Interviewer: The site mixes greasy side chains with acids and bases, spread over strands and loops. How does a binder cover the nonpolar parts without stranding charges away from water?

Designer: That is the problem posed by this target, an (S)-ureidoglycine aminohydrolase cupin domain-containing protein from Micrococcales. The binder is a nanobody, and each mutant is ranked against the incumbent, the best design so far. All structures and outcomes here come from computational predictions of the interface, with nothing measured.

Interviewer: The target sequence is: MTQMTTTAPQARVLRNVENASLAQLVLKPTAVNGTEPSDAVDNVATMDASKIDLGFWACSPGVFKTARTGVNEIILVLQGSGTLVSDQGERVDHSVGDLVLIPDGWSGFWEIHEHFKKHYVTVAV

The starting nanobody is: QVQLVESGGGLVQAGGSLRLSCAASGFTFSEYDMAWFRRAPGKEREFVAAILGGNGITFYTDSVKGRFTISRDHAKNTVSLQMNSLRPEDTAVYYCAAWRERPGGGWGPVYWGQGTRVTVSA

Folding the sequences together gives this model.
Amino acid sequence: MTQMTTTAPQARVLRNVENASLAQLVLKPTAVNGTEPSDAVDNVATMDASKIDLGFWACSPGVFKTARTGVNEIILVLQGSGTLVSDQGERVDHSVGDLVLIPDGWSGFWEIHEHFKKHYVTVAV
Amino acid sequence: QVQLVESGGGLVQAGGSLRLSCAASGFTFSEYDMAWFRRAPGKEREFVAAILGGNGITFYTDSVKGRFTISRDHAKNTVSLQMNSLRPEDTAVYYCAAWRERPGGGWGPVYWGQGTRVTVSA
């Protein structure tokens, strides 16, 4: 029997994704004046009818306003360091090797201290 | 096609107020983040205020906090900037901008209006 079917769930391998082109950084629209944080994203895959997104993001040093709306984000820091500063003033430092969890509804500033790269997974809520 | 048209600029005395409006068309308004930027004479364009498309979270540059209020009217597809207690240093061309958030913190292209001039005299 040599019949193949395409209906079964299949494992996937996404190869060499850390080399994704993040070279073209663009100034963040919400940059704090006097800083020039610039970023790029490569959303390399989706799962569960786009409920789950995953990829890589890079950002140059600077400070910008950000929020998470309708998603939880899981981050592995691959390069550099930063600090998340919530609207309530709570500070969360992070650097290479750290996991960072940013829940839906979080808002504040992200201070990028040196060239930063993360792997992320976002899950829609 | 995406279009943003600003209005409401003009000449005002220091301490006065103006309300800027930005009429938006050509996209699903609630899915876009929107902002006001300004360019003062001889300076680069700078961020002023933003309102996020999903939950309506707002944020402001420090120099305008407590004086400026950004708001959005989904029924009219407009975003507004109420500017109170105006100062001569607020003199600039004010631009409306819109962009879509992407997963992971990136964003797509920014769409810009043509700008509206605000002059604040001493």

Numbering runs sequentially along each chain, without an antibody scheme. Take P103I with G106K, in CDR3. The binder's Pro103 rests against target Asp53, while its Gly106 grazes target Asp39, Val41 and Trp57. What is the verdict?

Designer: Detrimental, by prediction. The mutant has no reliable placement on the target, so there are no new contacts to read, and neither change can be blamed separately.

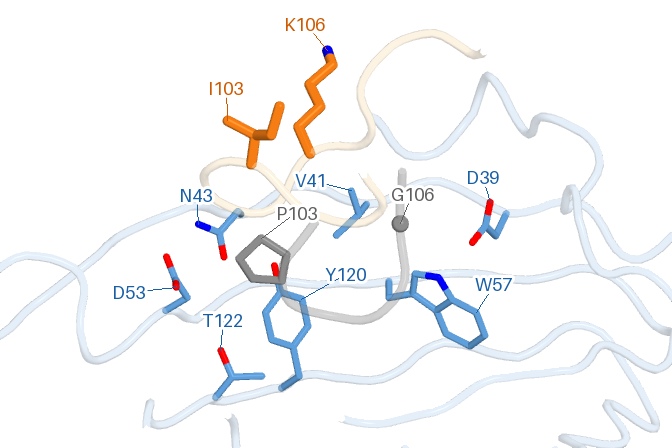
P103I and G106K overlaid on the earlier pose near target Asp39, Val41, Asp53 and Trp57, with old side chains gray, new ones orange and target residues blue. Each close-up shows one of several predicted models, with close polar atoms joined by dashes; a bond that most other predictions lack is treated as absent in the text.

Interviewer: G106M alone replaces that same glycine beside target Asp39, Val41 and Trp57. What happens to predicted affinity?

Designer: It falls, and the binding mode becomes uncertain. Light contact need not mean spare room. Methionine may be too large, or the loop may need a backbone shape that glycine adopts easily.

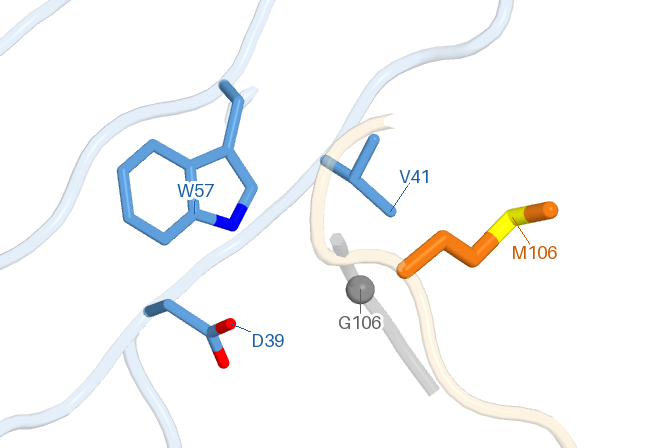
G106M with target Asp39, Val41 and Trp57.

Interviewer: In CDR2, the binder's Phe59 lies against target Thr30 and Lys65. Does F59L reduce affinity?

Designer: No, predicted affinity stays about the same, and the incumbent stands. Leucine touches the same residues, which suggests that a smaller hydrophobic group can do this job. Elsewhere, binder Phe47 gains contact with target Pro29, while binder Trp99 loses target Thr30.

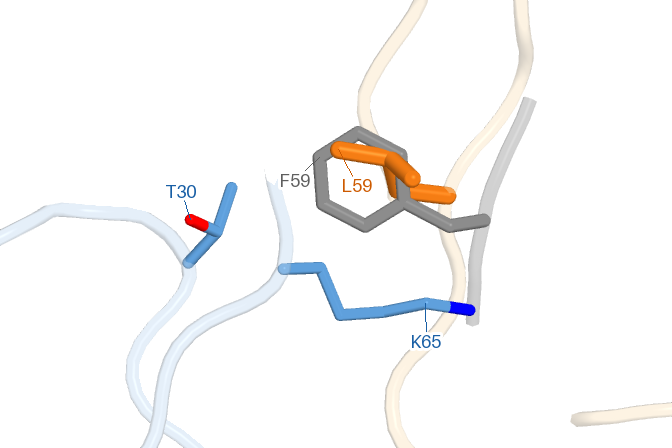
F59L with target Thr30 and Lys65.

Interviewer: Gly105 in CDR3 makes a backbone hydrogen bond to target Lys28. Is G105S an upgrade over the incumbent?

Designer: No, it is a predicted downgrade, with no dependable bound arrangement. Serine is a small addition, so I infer that this position has very little room or relies on glycine's flexibility.

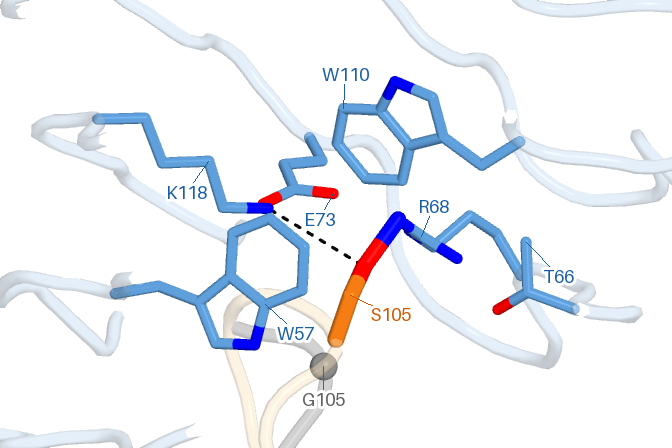
G105S with target Trp57, Arg68, Glu73 and Lys118.

Interviewer: Its neighbor in the loop, Gly104, has a backbone hydrogen bond to target Lys118. Does G104L compromise recognition?

Designer: Yes, modelled recognition suffers, and no convincing complex emerges. Leucine still has the backbone atoms for that bond, but its side chain may make the loop harder to seat.

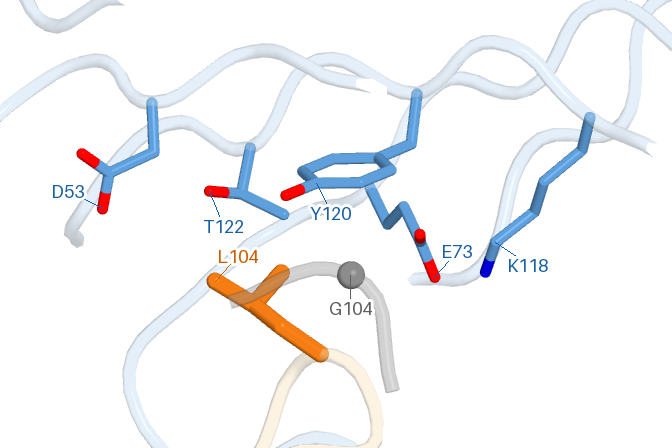
G104L with target Asp53, Glu73, Lys118 and Tyr120.

Interviewer: F59R puts arginine in place of the binder ring that meets target Thr30 and Lys65. Your verdict?

Designer: Predicted to be detrimental, with the binder's position left unclear. Since leucine is tolerated, losing the ring is an unlikely explanation. Bringing a positive charge close to the target's lysine is more plausible.

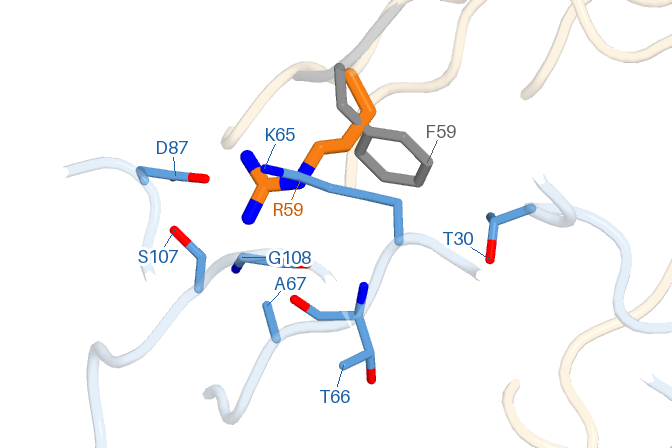
F59R overlaid on the earlier pose near target Thr30, Lys65 and Ala67.

Interviewer: G104T and G106L come together in CDR3, replacing the glycine bonded to target Lys118 and the one skimming target Asp39, Val41 and Trp57. How does predicted affinity respond?

Designer: It drops, and there is no trustworthy pose. The effects cannot be separated, though the result agrees with the single changes at both positions, where added bulk also fares worse.

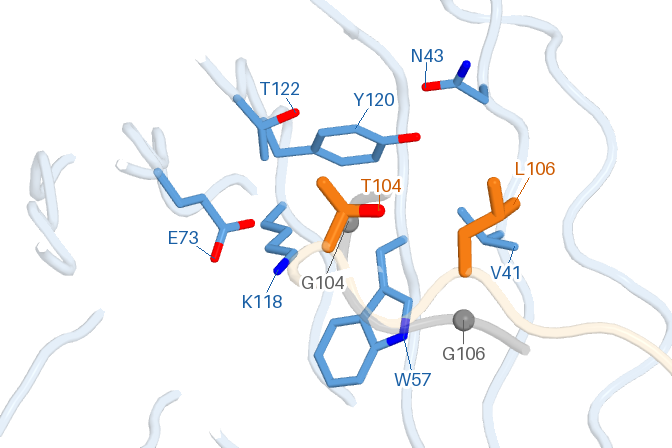
G104T and G106L with target Val41, Trp57, Lys118 and Tyr120.

Interviewer: Consider P103H with G105W. The binder's proline contacts target Asp53, and its glycine bonds through the backbone to target Lys28. Does the pair reduce affinity?

Designer: Yes, it is expected to, and the binder cannot be placed with confidence. If even serine is unwelcome at position 105, tryptophan is a reasonable suspect, but the histidine may contribute.

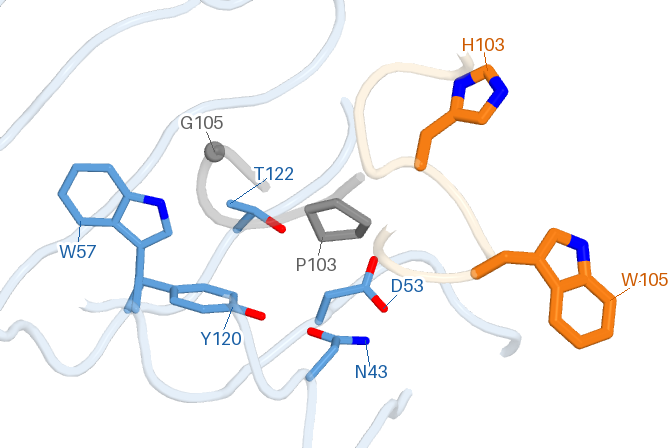
G105W and P103H overlaid on the earlier pose near target Asn43, Asp53, Trp57 and Tyr120.

Interviewer: In CDR2, Asn55 touches and hydrogen-bonds to target Thr69, while Phe59 covers target Thr30 and Lys65. Is N55D with F59R an upgrade?

Designer: No, it is a computed downgrade, again without a settled pose. F59R is already unfavorable alone, and adding an acid to the same loop does not rescue it. What aspartate would do by itself remains open.

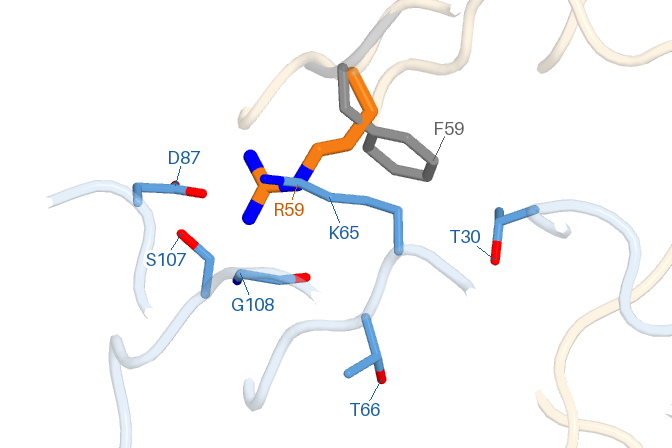
F59R overlaid on the earlier pose near target Thr30, Lys65 and Asp87.

Interviewer: N55G and I57S both shrink CDR2 residues. One removes the amide bonded to target Thr69, and the other replaces an isoleucine that brushes target Ser107. Is recognition compromised?

Designer: Yes, in the prediction, and the bound geometry is unresolved. Trimming both side chains might remove support or loosen the loop, but I cannot apportion the loss.

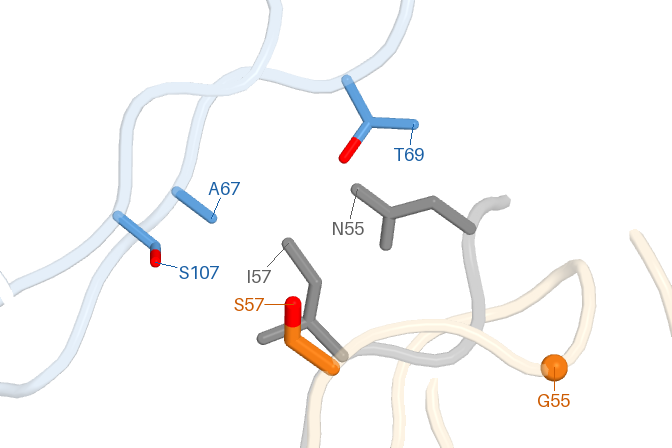
I57S and N55G overlaid on the earlier pose near target Ala67, Thr69 and Ser107.

Interviewer: Now F59L is paired with G105Y, altering the binder's contact with target Thr30 and Lys65 and its glycine bonded to target Lys28. What is the verdict on these?

Designer: Detrimental to predicted binding, with no credible docking arrangement. F59L alone is roughly neutral, so tyrosine is the likelier cause, in keeping with the other replacements of binder Gly105.

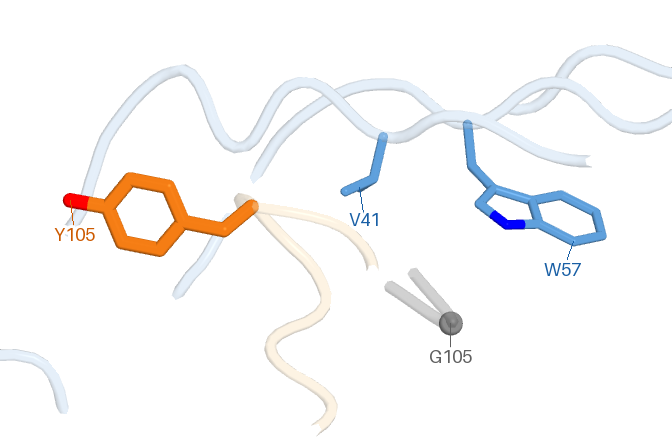
G105Y overlaid on the earlier pose near target Val41 and Trp57.

Interviewer: Arg102 in CDR3 makes only glancing contact with target Val41. Describe what R102L does to predicted affinity.

Designer: It rises sharply, and this mutant becomes the incumbent. Leu102 has no persistent contact with the target, so its contacts do not explain the gain. Perhaps arginine is costly to pull out of water beside a nonpolar surface, or leucine favors a more suitable loop shape.

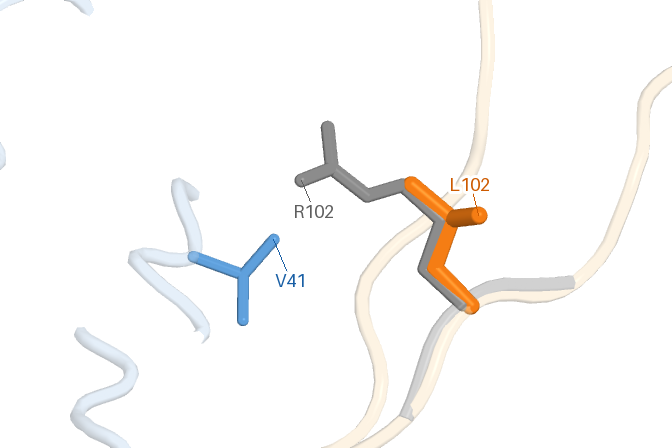
R102L with target Val41.

Interviewer: With R102L carried forward, add N55G and W107H. In this incumbent, binder Asn55 hydrogen-bonds to target Thr69. Trp107 in CDR3 spreads over target Val26, Lys28, Pro29 and Asp39, and hydrogen-bonds to that aspartate. Do these changes reduce affinity?

Designer: No, they raise predicted affinity, and both join the incumbent. Binder Gly55 has no lasting target contact, while His107 keeps the packing against target Pro29 and the bond to target Asp39. Binder Leu102 now reaches target Val41, and binder Pro103 reaches target Asn43. The smaller ring may let CDR3 settle differently while still offering a hydrogen bond donor, but neither change can take the credit alone.

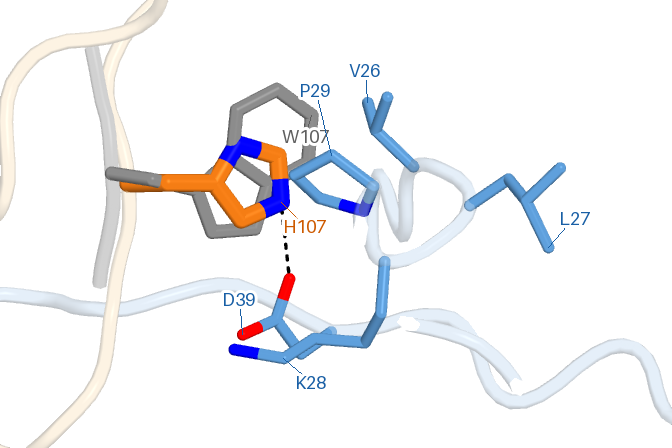
W107H with target Val26, Leu27, Lys28, Pro29 and Asp39.

Interviewer: Binder Gly104 still makes its backbone hydrogen bond to target Lys118. Is G104Y an upgrade on this incumbent?

Designer: No, the prediction makes it a downgrade. Tyrosine keeps the bond and lies against target Val41, Asn43, Asp53 and Tyr120, and binder Pro103 picks up target Val71. However, the binder's Ile57, Leu102 and Pro103 lose their contacts with target Ser107, Val41 and Asn43, respectively. The ring appears to win its contacts by displacing its neighbors, which fits the poor showing of the other mutants with bulk here.

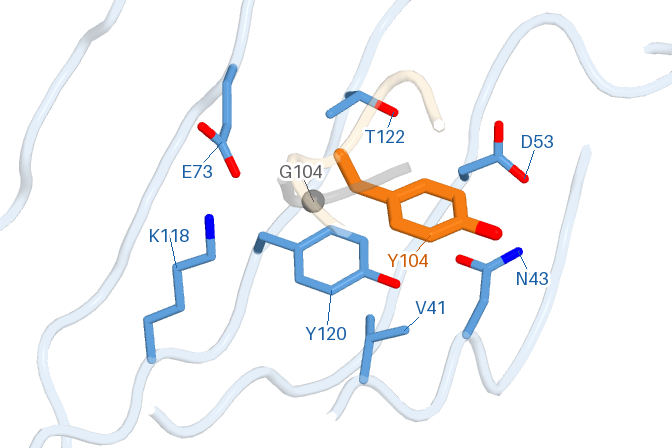
G104Y with target Val41, Asn43, Asp53, Lys118 and Tyr120.

Interviewer: The incumbent's Phe59 sits against target Thr30, Val32, Lys65 and Phe109. Does F59R compromise recognition in this setting?

Designer: Yes, predicted recognition weakens, so phenylalanine stays. Arginine keeps target Val32, Lys65 and Phe109 but gives up Thr30, which binder Leu52 now touches. As before, a positive charge probably suits this largely nonpolar patch beside a lysine poorly.

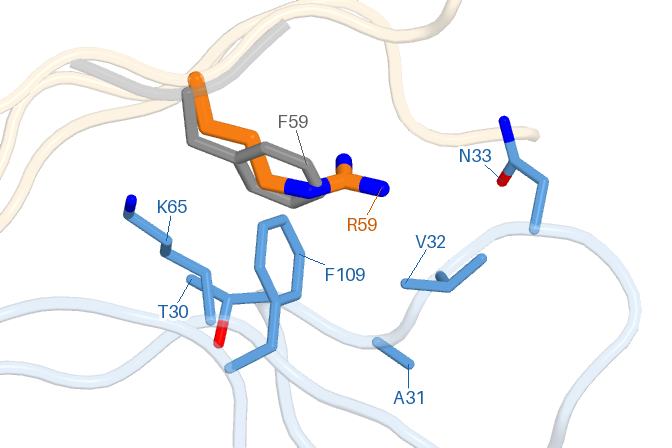
F59R with target Thr30, Val32, Lys65 and Phe109.

Interviewer: Which design ranks highest overall?

Designer: The one carrying N55G, R102L and W107H. It is predicted to bind far better than the start, and its interface is modelled with confidence. Its sequence is: QVQLVESGGGLVQAGGSLRLSCAASGFTFSEYDMAWFRRAPGKEREFVAAILGGGGITFYTDSVKGRFTISRDHAKNTVSLQMNSLRPEDTAVYYCAAWRELPGGGHGPVYWGQGTRVTVSA

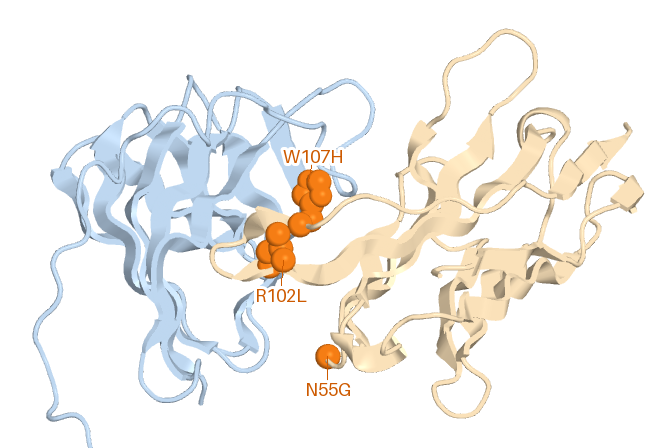
The whole final complex, with the target pale blue, the binder pale orange and side chains that differ from the start as orange spheres.

Interviewer: So what does this target want from a binder?

Designer: The predictions favor a CDR3 with a slim run of Gly104, Gly105 and Gly106, where the first two make backbone hydrogen bonds to target Lys118 and Lys28. Before that run, they strongly prefer leucine to arginine at binder position 102, near target Val41, with binder Pro103 against target Asn43 and Asp53. After it, binder position 107 supplies a ring that meets target Pro29 and bonds to target Asp39. Histidine is favored there, though only shown together with N55G.

The binder's Phe37, Trp99 and Val110 also gather around target Pro29, and its framework residues Phe47 and Thr61 hydrogen-bond to target Asn33, although no mutant probes these positions. In CDR2, position 59 is best kept hydrophobic, with phenylalanine retained and leucine comparable in the starting design. The predictions argue against arginine there, and against adding side chains to those CDR3 glycines, even when a larger residue touches more of the target.